Stepwise changes to a nanobody against a methyltransferase small domain-containing protein

The target was a methyltransferase small domain-containing protein, with this sequence: MAIYYNGLKIESNEEVYEPAEDTFLLAESLLDEVKSDDIVLDVGTGTGILALLAARRARFVVGLDINEKAINLAWKNAKINGIKNVVFILSDLFENIRGTFDLIVFNPPYLPGEEIKDKVDLALIGGKTGGEVISRFLGSVKDYLSSRGRILLIYSSLTGLDVEKAFKERGFSTSIVKRRRFFFEELYVMKAELSSRL

The starting nanobody, numbered sequentially rather than by an antibody scheme, was: EVQLVESGGGLVQPGGSLRLSCVGSGRGYSKYSLGWYRQAPGQEPEFLARITSRGSTNYADSVKGRFTISRDLAKSTVYLQMDYLKPEDTAVYYCNARKYHSVLAAWGQGTQVTVSS

The predicted pose of the binder on its target:
């Protein structure tokens, strides 16, 4: 079926993450943050909704996903919306990407899990504690940030990693730019910048 | 919207067993991962176990070997089998349901488990 969001028509299917409340909270932050001269990276692009939203304002957008079906769907959604300043690349995080980005957007998998059995588990399970994919991202991301680069990352109060502490230990300054509370859980959108580049 | 109802809580002696049920309903339920959390008074919620839509499981170290999560898609039910119960397991037990990357969960209203002699 299709989702209509902010003038975009986004098709979804059973094999790709459907946009949900985390997606829309991150989208609000993206719209507040993106600038017309930005080169944007959307990590874990899924349906491509955030990449396409960014592409309507940014100079150029790259969307990444480890799931080939997500890449195929994101290309379809780009065509449906007539958006041409975007590319989608099959990649496990930064493995197949080169260059630097002014804005990196990431909705990571952060659920606890002992084992990844298939690509659906990659969308849900962030490792044994739930923070392992975020940690891998942190290990590489500095090489892909431009001199004015910044990160928007969404995570949950139920994530098993102290995400702000992890970023600060890697030299980032951080702030929570959006939050939304649900029962036991609070969602955070964090903006991060390298302190030494400020 | 997915809705969840927990049942099967009660009073049990130390060393005993209890089986919790979480009955789900709503569109797309079969694609959700289901999990169990507990909260004792004055404490933060504690993750216990999760089962994905594909059957992958994981457990918190504190309950590994004593608790077993399982899923019956035909009955739209997830179970938590709890063996060798201890007084420290006393809490309200909640199930939740999540879809893929979604940080949002549907939550049940909880079921009380009390382990006492």
């Amino acid at each position: 079926m299709a989702i209509y969001y902010n003038g975009l028509k986004i098709e979804s299917n059973e094999e790709v993450y459907e946009p949900a409340e985390d997606t829309f909270l991150l989208a609000e932050s993206l719209l507040d943050e993106v600038k017309s001269d930005d080169i944007v990276l959307d990590v874990g692009t899924g349906t491509g909704i955030l990449a396409l939203l960014a592409a309507r304002r940014a100079r150029f957008v790259v969307g990444l996903d480890i799931n080939e079906k997500a890449i195929n769907l994101a290309w379809k959604n780009a065509k449906i919306n007539g958006i041409k300043n975007v590319v989608f690349i099959l990649s496990d995080l930064f493995e197949n990407i080169r260059g630097t980005f002014d804005l990196i957007v990431f909705n990571p998998p952060y659920l606890p899990g002992e084992e990844i059995k298939d690509k659906v588990d990659l969308a849900l399970i962030g490792g044994k504690t739930g923070g392992e994919v975020i940690s891998r991202f942190l290990g590489s991301v500095k090489d892909y940030l431009s001199s004015r680069g910044r990160i928007l990352l969404i995570y949950s109060s139920l994530t098993g990693l102290d995400v702000e502490k992890a970023f600060k230990e890697r030299g980032f300054s951080t702030s929570i730019v959006k939050r939304r509370r649900f029962f036991f859980e609070e969602l955070y959108v964090m903006k991060a910048e390298l302190s030494s580049r400020l | 919207e997915v809705q969840l109802v927990e049942s099967g809580g009660g009073l049990v002696q130390p060393g005993g067993s209890l089986r919790l049920s979480c009955v789900g309903s709503g569109r797309g339920y079969s694609k959700y991962s289901l999990g169990w959390y507990r909260q004792a008074p004055g404490q933060e919620p504690e993750f216990l176990a999760r089962i994905t839509s594909r059957g992958s499981t994981n457990y918190a170290d504190s309950v590994k070997g004593r608790f077993t999560i399982s899923r019956d898609l035909a009955k739209s039910t997830v179970y938590l089998q709890m063996d060798y119960l201890k007084p420290e397991d006393t809490a309200v037990y909640y199930c939740n349901a999540r879809k893929y990357h979604s940080v949002l969960a549907a939550w049940g209203q909880g079921t009380q488990v009390t382990v006492s002699s």

All structures and effects on binding were computed predictions, presumably reasonable but never measured.

The first step made the replacement Ser102→Asn in the binder's CDR3. The starting design could not be placed reliably on the target, so the serine's contacts were unknown. The variant was predicted to bind more tightly and became the template, the best design so far and the basis for further changes. Asn102 lay against target Tyr110 and hydrogen-bonded to the backbone of Pro108 and Tyr110. Its amide probably reached groups that a short hydroxyl could not bridge.

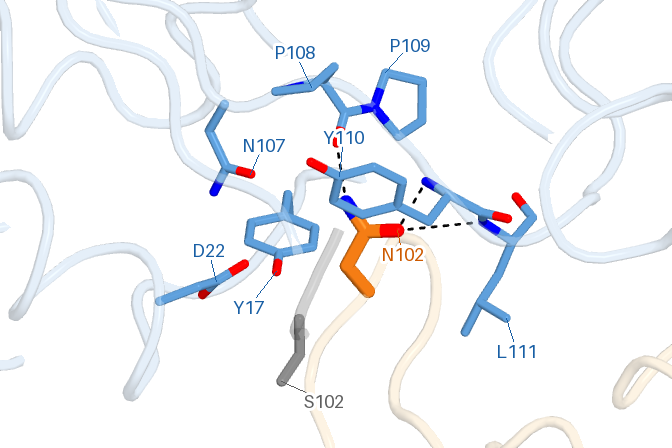
Ser102→Asn near target Pro108 and Tyr110, with the old side chain gray, the new one orange and target residues blue. Each close-up shows one of several predicted models, with close polar atoms joined by dashes; the description keeps to bonds found in a majority of the models.

Step 2 combined Arg50→Leu in CDR2 with Lys99→Arg and Tyr100→Trp in CDR3. Arg50 and Lys99 had formed salt bridges with target Asp121 and Glu18, respectively, while Tyr100 only grazed Tyr17 and Glu114. The combination was predicted to improve binding greatly and was carried forward. In a shifted pose, Leu50 met target Pro112 and Gly113, Arg99 paired with Glu14, and Trp100 lay along the loop from Glu14 to Glu18. Binder Asn58 and Tyr59 also gained hydrogen bonds to target Lys128. The broad indole may have covered the loop better, although no replacement was tested alone.

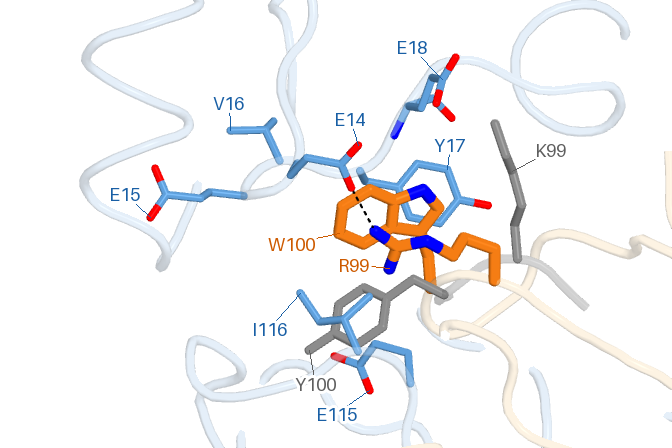
Tyr100→Trp and Lys99→Arg beside target residues Glu14 to Glu18.

Step 3 introduced Arg54→Lys in CDR2, and Arg98→Lys and Leu104→Ala in CDR3. Arg54 had no stable partner, Arg98 touched target Leu111 and paired with Glu185, and Leu104 brushed Phe182 and Glu185. This design was inferior by the score and was dropped. Lys54 remained free, Lys98 met target Tyr110, and the Ala104 backbone bonded to Glu185. The pose shifted and salt bridges to target Glu185 and Glu14 were lost, perhaps outweighing the new contacts.

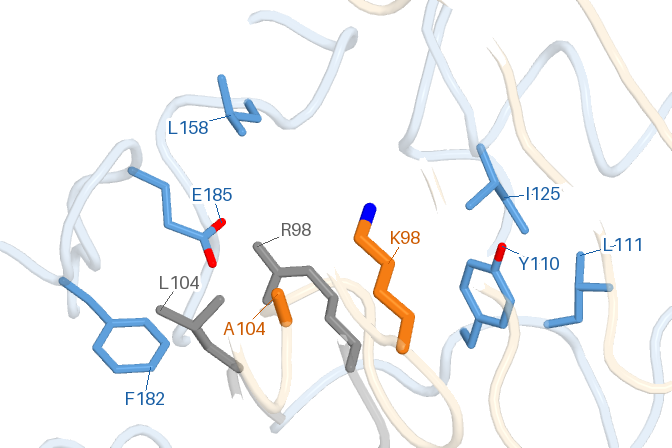
Arg98→Lys and Leu104→Ala with target Tyr110, Leu111 and Glu185.

Step 4 paired Tyr59→Val in CDR2 with Leu104→Phe. Tyr59 had bonded to target Lys128 through its backbone, and Leu104 made only glancing contacts. Binding was predicted to be tighter, and this design became the template. Val59 kept the backbone bond, while Phe104 rested against target Leu111, Leu158 and Glu185. Binder Arg98 gained a hydrogen bond to the target Pro112 backbone, though both it and Arg99 lost their salt bridges. The phenyl ring plausibly filled a largely nonpolar patch, but its effect was not separated from that of Val59.

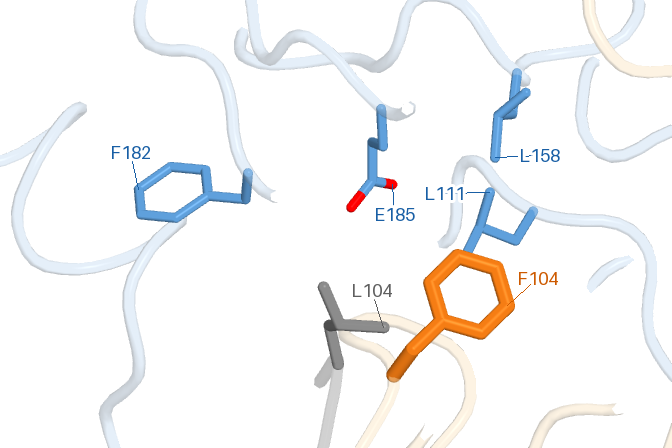
Leu104→Phe among target Leu111, Leu158, Phe182 and Glu185.

Step 5 made the CDR3 replacements His101→Ser and Asn102→Ser. His101 had rested on target Tyr17 and Pro109. Asn102 had touched Tyr17 and Tyr110 and hydrogen-bonded to Asn107 and the backbone of Pro108 and Tyr110. The variant was predicted to bind far more weakly. Ser101 made only light contacts, Ser102 bonded instead to target Tyr17 and Asp22, and CDR2 lost contacts as the pose shifted. The serines were probably too small to hold the loop in its former position.

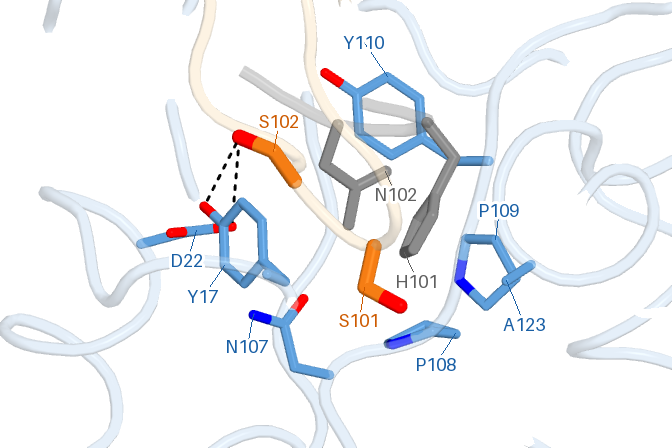
His101→Ser and Asn102→Ser near target Tyr17, Asp22 and Pro109.

Step 6 tested Asn58→Gln alone. This CDR2 asparagine had hydrogen-bonded to the backbone of target Gly113 and Lys128, and also bonded to and lay against that lysine's side chain. The replacement was predicted to impair binding severely. Gln58 merely touched Gly113, and binder Val59 lost its bond to Lys128. One extra methylene apparently put the amide out of register with its partners.

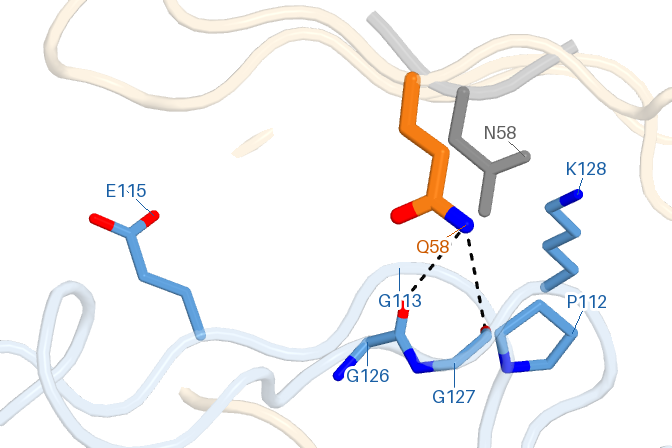
Asn58→Gln beside target Gly113 and Lys128.

Step 7 combined Asn58→Asp, at the same hydrogen-bonding site, with Arg98→Lys, where arginine had engaged target Leu111 and Pro112. The result was far inferior by the score. Lys98 preserved both contacts, whereas Asp58 touched target Lys128 without the former hydrogen bonds. Aspartate lacks the amide's hydrogen-bond donor, a likely cost, though Lys98 may have contributed too.

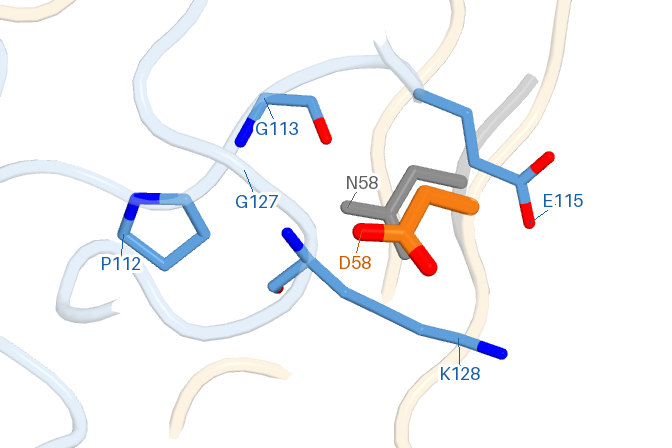
Asn58→Asp near target Gly113, Gly127 and Lys128.

Step 8 comprised Asn58→Gln, Val59→Gly and His101→Phe. The first two positions had held target Lys128, and the histidine had touched Tyr17 and Pro109. Much weaker binding was predicted. Phe101 made broad contact with target Pro109, Pro112, Gly113 and Ile125 and formed backbone bonds with Tyr110 and Leu111, but Gln58 and Gly59 both released Lys128. Gln58 had been damaging alone and could account for the result, leaving the effect of Phe101 uncertain.

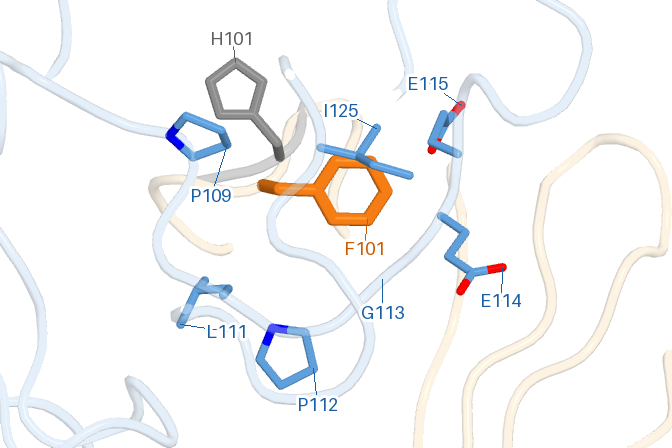
His101→Phe with target Pro109, Pro112, Gly113 and Ile125.

Step 9 changed three neighbors through Trp100→Tyr, His101→Asp and Asn102→Ser. Trp100 had covered target Glu15 to Tyr17, and the other two had engaged Tyr17 and the Asn107 to Tyr110 segment. These replacements were predicted to impair binding greatly. The nanobody took a different pose, with Tyr100 against target Leu111 and Glu114, Asp101 on Tyr17, and Ser102 bonded to Tyr17 and Asp22. The original trio seemed to help set the binding orientation.

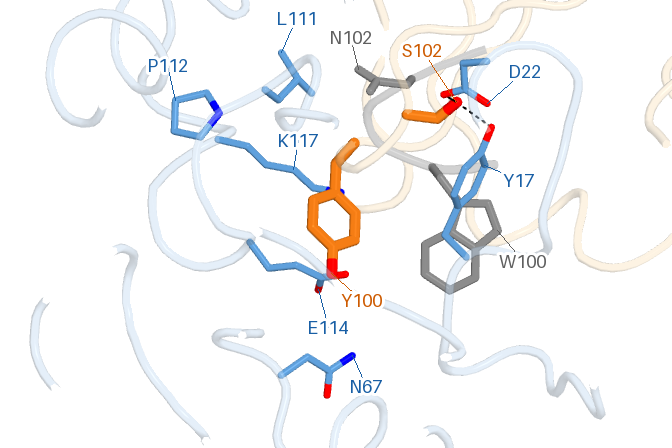
Trp100→Tyr and Asn102→Ser with target Tyr17, Asp22, Leu111 and Glu114.

Step 10 applied Val59→Tyr, His101→Trp and Asn102→Ser, at positions that had contacted target Lys128, Tyr17 and the Asn107 to Tyr110 segment. By the score, it was far inferior to the template. The pose shifted, Tyr59 had no lasting contact, and Trp101 touched only target Tyr17. Ser102 bonded to Tyr17 and, through its backbone, Tyr110. The larger ring apparently could not offset the lost bonds to target Asn107 and Pro108.

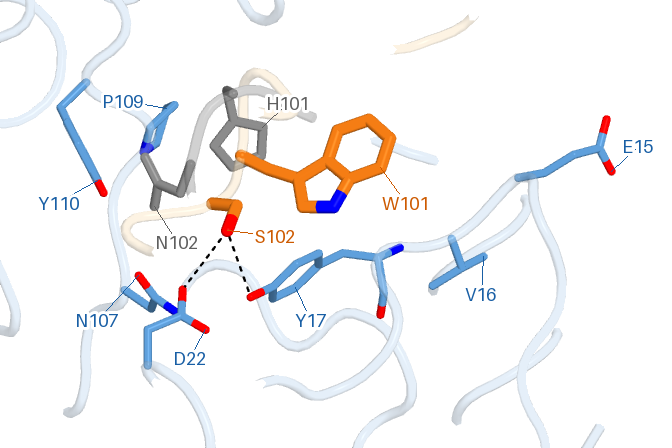
His101→Trp and Asn102→Ser near target Tyr17, Asn107 and Tyr110.

Step 11 joined Arg99→Ser with Asn102→Met. Arg99 had only brushed target Glu14, whereas Asn102 bonded to Asn107, Pro108 and Tyr110. The variant was predicted to bind much more weakly and had no reliable pose, so contacts could not explain the outcome. Methionine's inability to reproduce the amide's hydrogen bonds was one plausible cause.

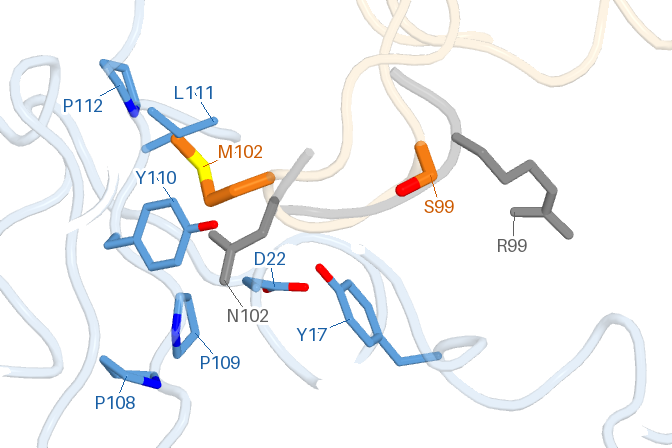
Asn102→Met and Arg99→Ser, laid onto the template's pose, with target Tyr17, Pro108 and Tyr110.

Step 12 made Lys31→Arg in CDR1, and Ser56→Tyr and Val59→Thr in CDR2. Lys31 had paired with target Glu14, Ser56 grazed Glu114, and the Val59 backbone bonded to Lys128. Weaker binding was predicted. Arg31 and Thr59 retained their predecessors' interactions, and Tyr56 lay against Glu114. Some CDR3 contacts rearranged, but the contacts offered no clear explanation for the decline.

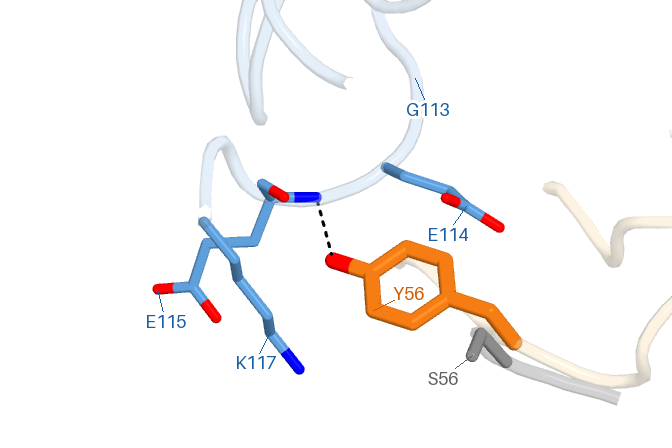
Ser56→Tyr beside target Gly113, Glu114 and Glu115.

Step 13 combined Asn102→Glu with Phe104→Leu, replacing the amide bonded to target Asn107, Pro108 and Tyr110 and the ring resting on Leu111, Leu158 and Glu185. The pair was far inferior by the score, and no dependable pose emerged. A longer, charged side chain near target Asp22 may have been unfavorable, as may the loss of the ring.

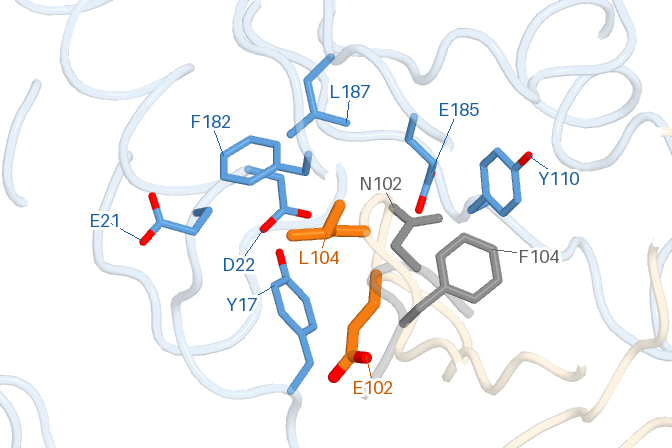
Asn102→Glu and Phe104→Leu with target Tyr17, Asp22, Tyr110 and Glu185.

Step 14 tested Asn102→Ser by itself, at the site bonded to target Asn107, Pro108 and Tyr110. This reversion was predicted to impair binding sharply. Ser102 only skimmed target Tyr17 and Ala20, and binder Pro45, Leu50 and Asn58 lost contacts despite new salt bridges elsewhere. Together with the first step, this suggested that the asparagine anchored the wider interface.

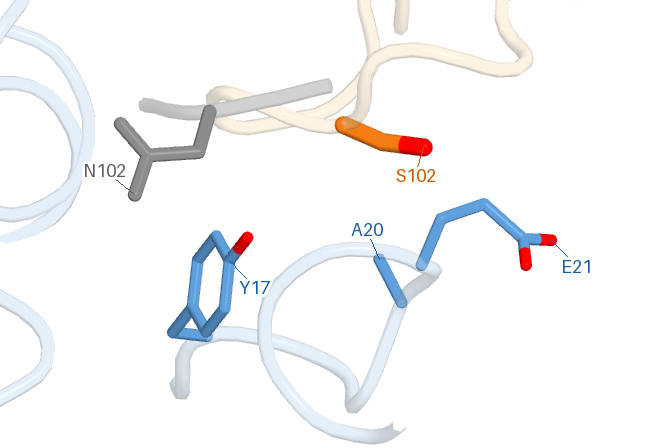
Asn102→Ser, with the old binder laid onto the new pose, near target Tyr17, Ala20 and Glu21.

Step 15 isolated His101→Asp, exchanging the ring that lay on target Tyr17 and Pro109. The design was predicted to bind far more weakly. Asp101 made only faint contact with those residues and Tyr110, and the shifted pose cost binder Lys31, Pro45 and Phe47 their former contacts. A small carboxylate probably suited this aromatic and proline surface poorly.

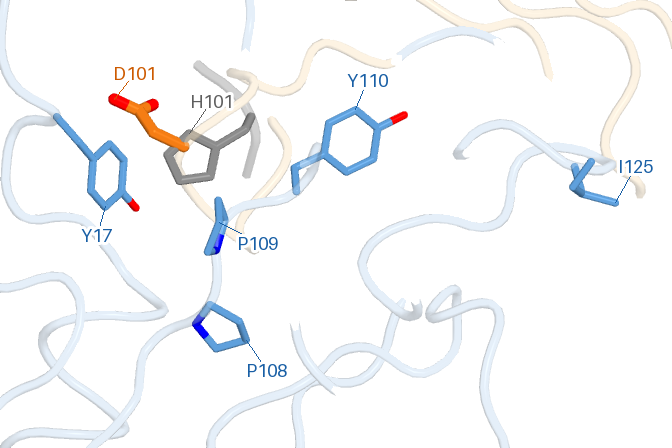
His101→Asp beside target Tyr17, Pro109 and Tyr110.

Step 16 was the single replacement Arg98→Ser. The arginine had lain against target Leu111 and bonded to the Pro112 backbone. The variant was far inferior by the score. Ser98 made no persistent contact, and binder His101 left target Tyr17 and Pro109 while gaining backbone bonds nearby. Serine was presumably too short to span a gap that both arginine and lysine could cross.

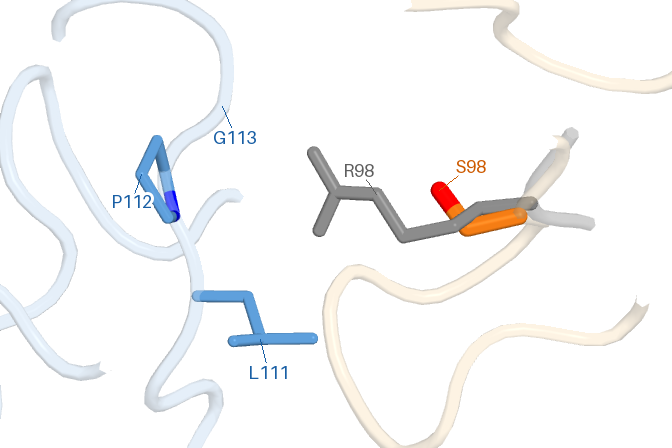
Arg98→Ser with target Leu111, Pro112 and Gly113.

Step 17 brought together Leu50→Ile and Thr52→Lys in CDR2 with Arg98→Asp. Leu50 had touched target Gly113, Thr52 had met Glu114 and Leu124, and Arg98 had engaged Leu111 and Pro112. Binding was predicted to be much weaker. Ile50 kept its contact and Lys52 formed a salt bridge with Glu114, but Asp98 scarcely reached Pro112. Lost reach at binder position 98 would fit the previous step, although the three effects were not separated.

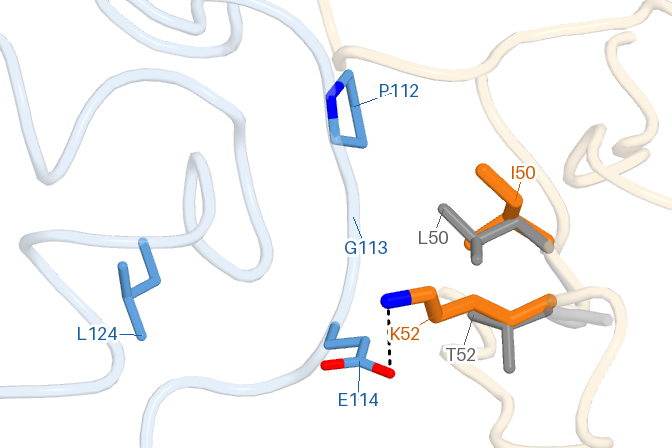
Leu50→Ile and Thr52→Lys near target Gly113, Glu114 and Leu124.

The best design was the template from step 4, which was far superior to the start by the score. It carried Arg50→Leu, Tyr59→Val, Lys99→Arg, Tyr100→Trp, Ser102→Asn and Leu104→Phe.

Its sequence was: EVQLVESGGGLVQPGGSLRLSCVGSGRGYSKYSLGWYRQAPGQEPEFLALITSRGSTNVADSVKGRFTISRDLAKSTVYLQMDYLKPEDTAVYYCNARRWHNVFAAWGQGTQVTVSS

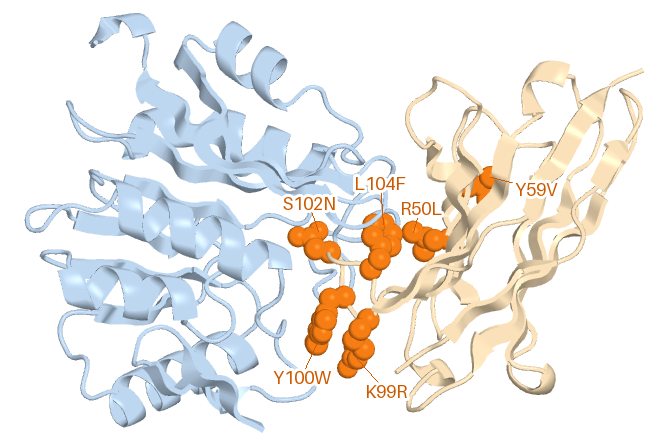
The final complex, with the target pale blue, the binder pale orange and side chains that differ from the start as orange spheres.

Overall, the predictions favored a binder that hydrogen-bonded to the target's loop backbone and laid rings on the adjoining surfaces. Single replacements gave the clearest support to four binder residues: Asn102, an amide for target Asn107, Pro108 and Tyr110; Asn58, a short amide for Gly113 and Lys128; His101, a ring for Tyr17 and Pro109; and Arg98, a long side chain for Leu111 and Pro112. The binder's aromatic Trp100 and Phe104 and aliphatic Leu50 were favored only as parts of combinations. Its framework residues Tyr37, Pro45, Tyr94 and Trp107 covered target Leu158, Phe183 and Phe184 but were never varied. The predictions argued against lengthening or charging either asparagine, using serine at binder position 98 or 102, or placing aspartate at 101. New salt bridges elsewhere did not make up for losing these modelled contacts.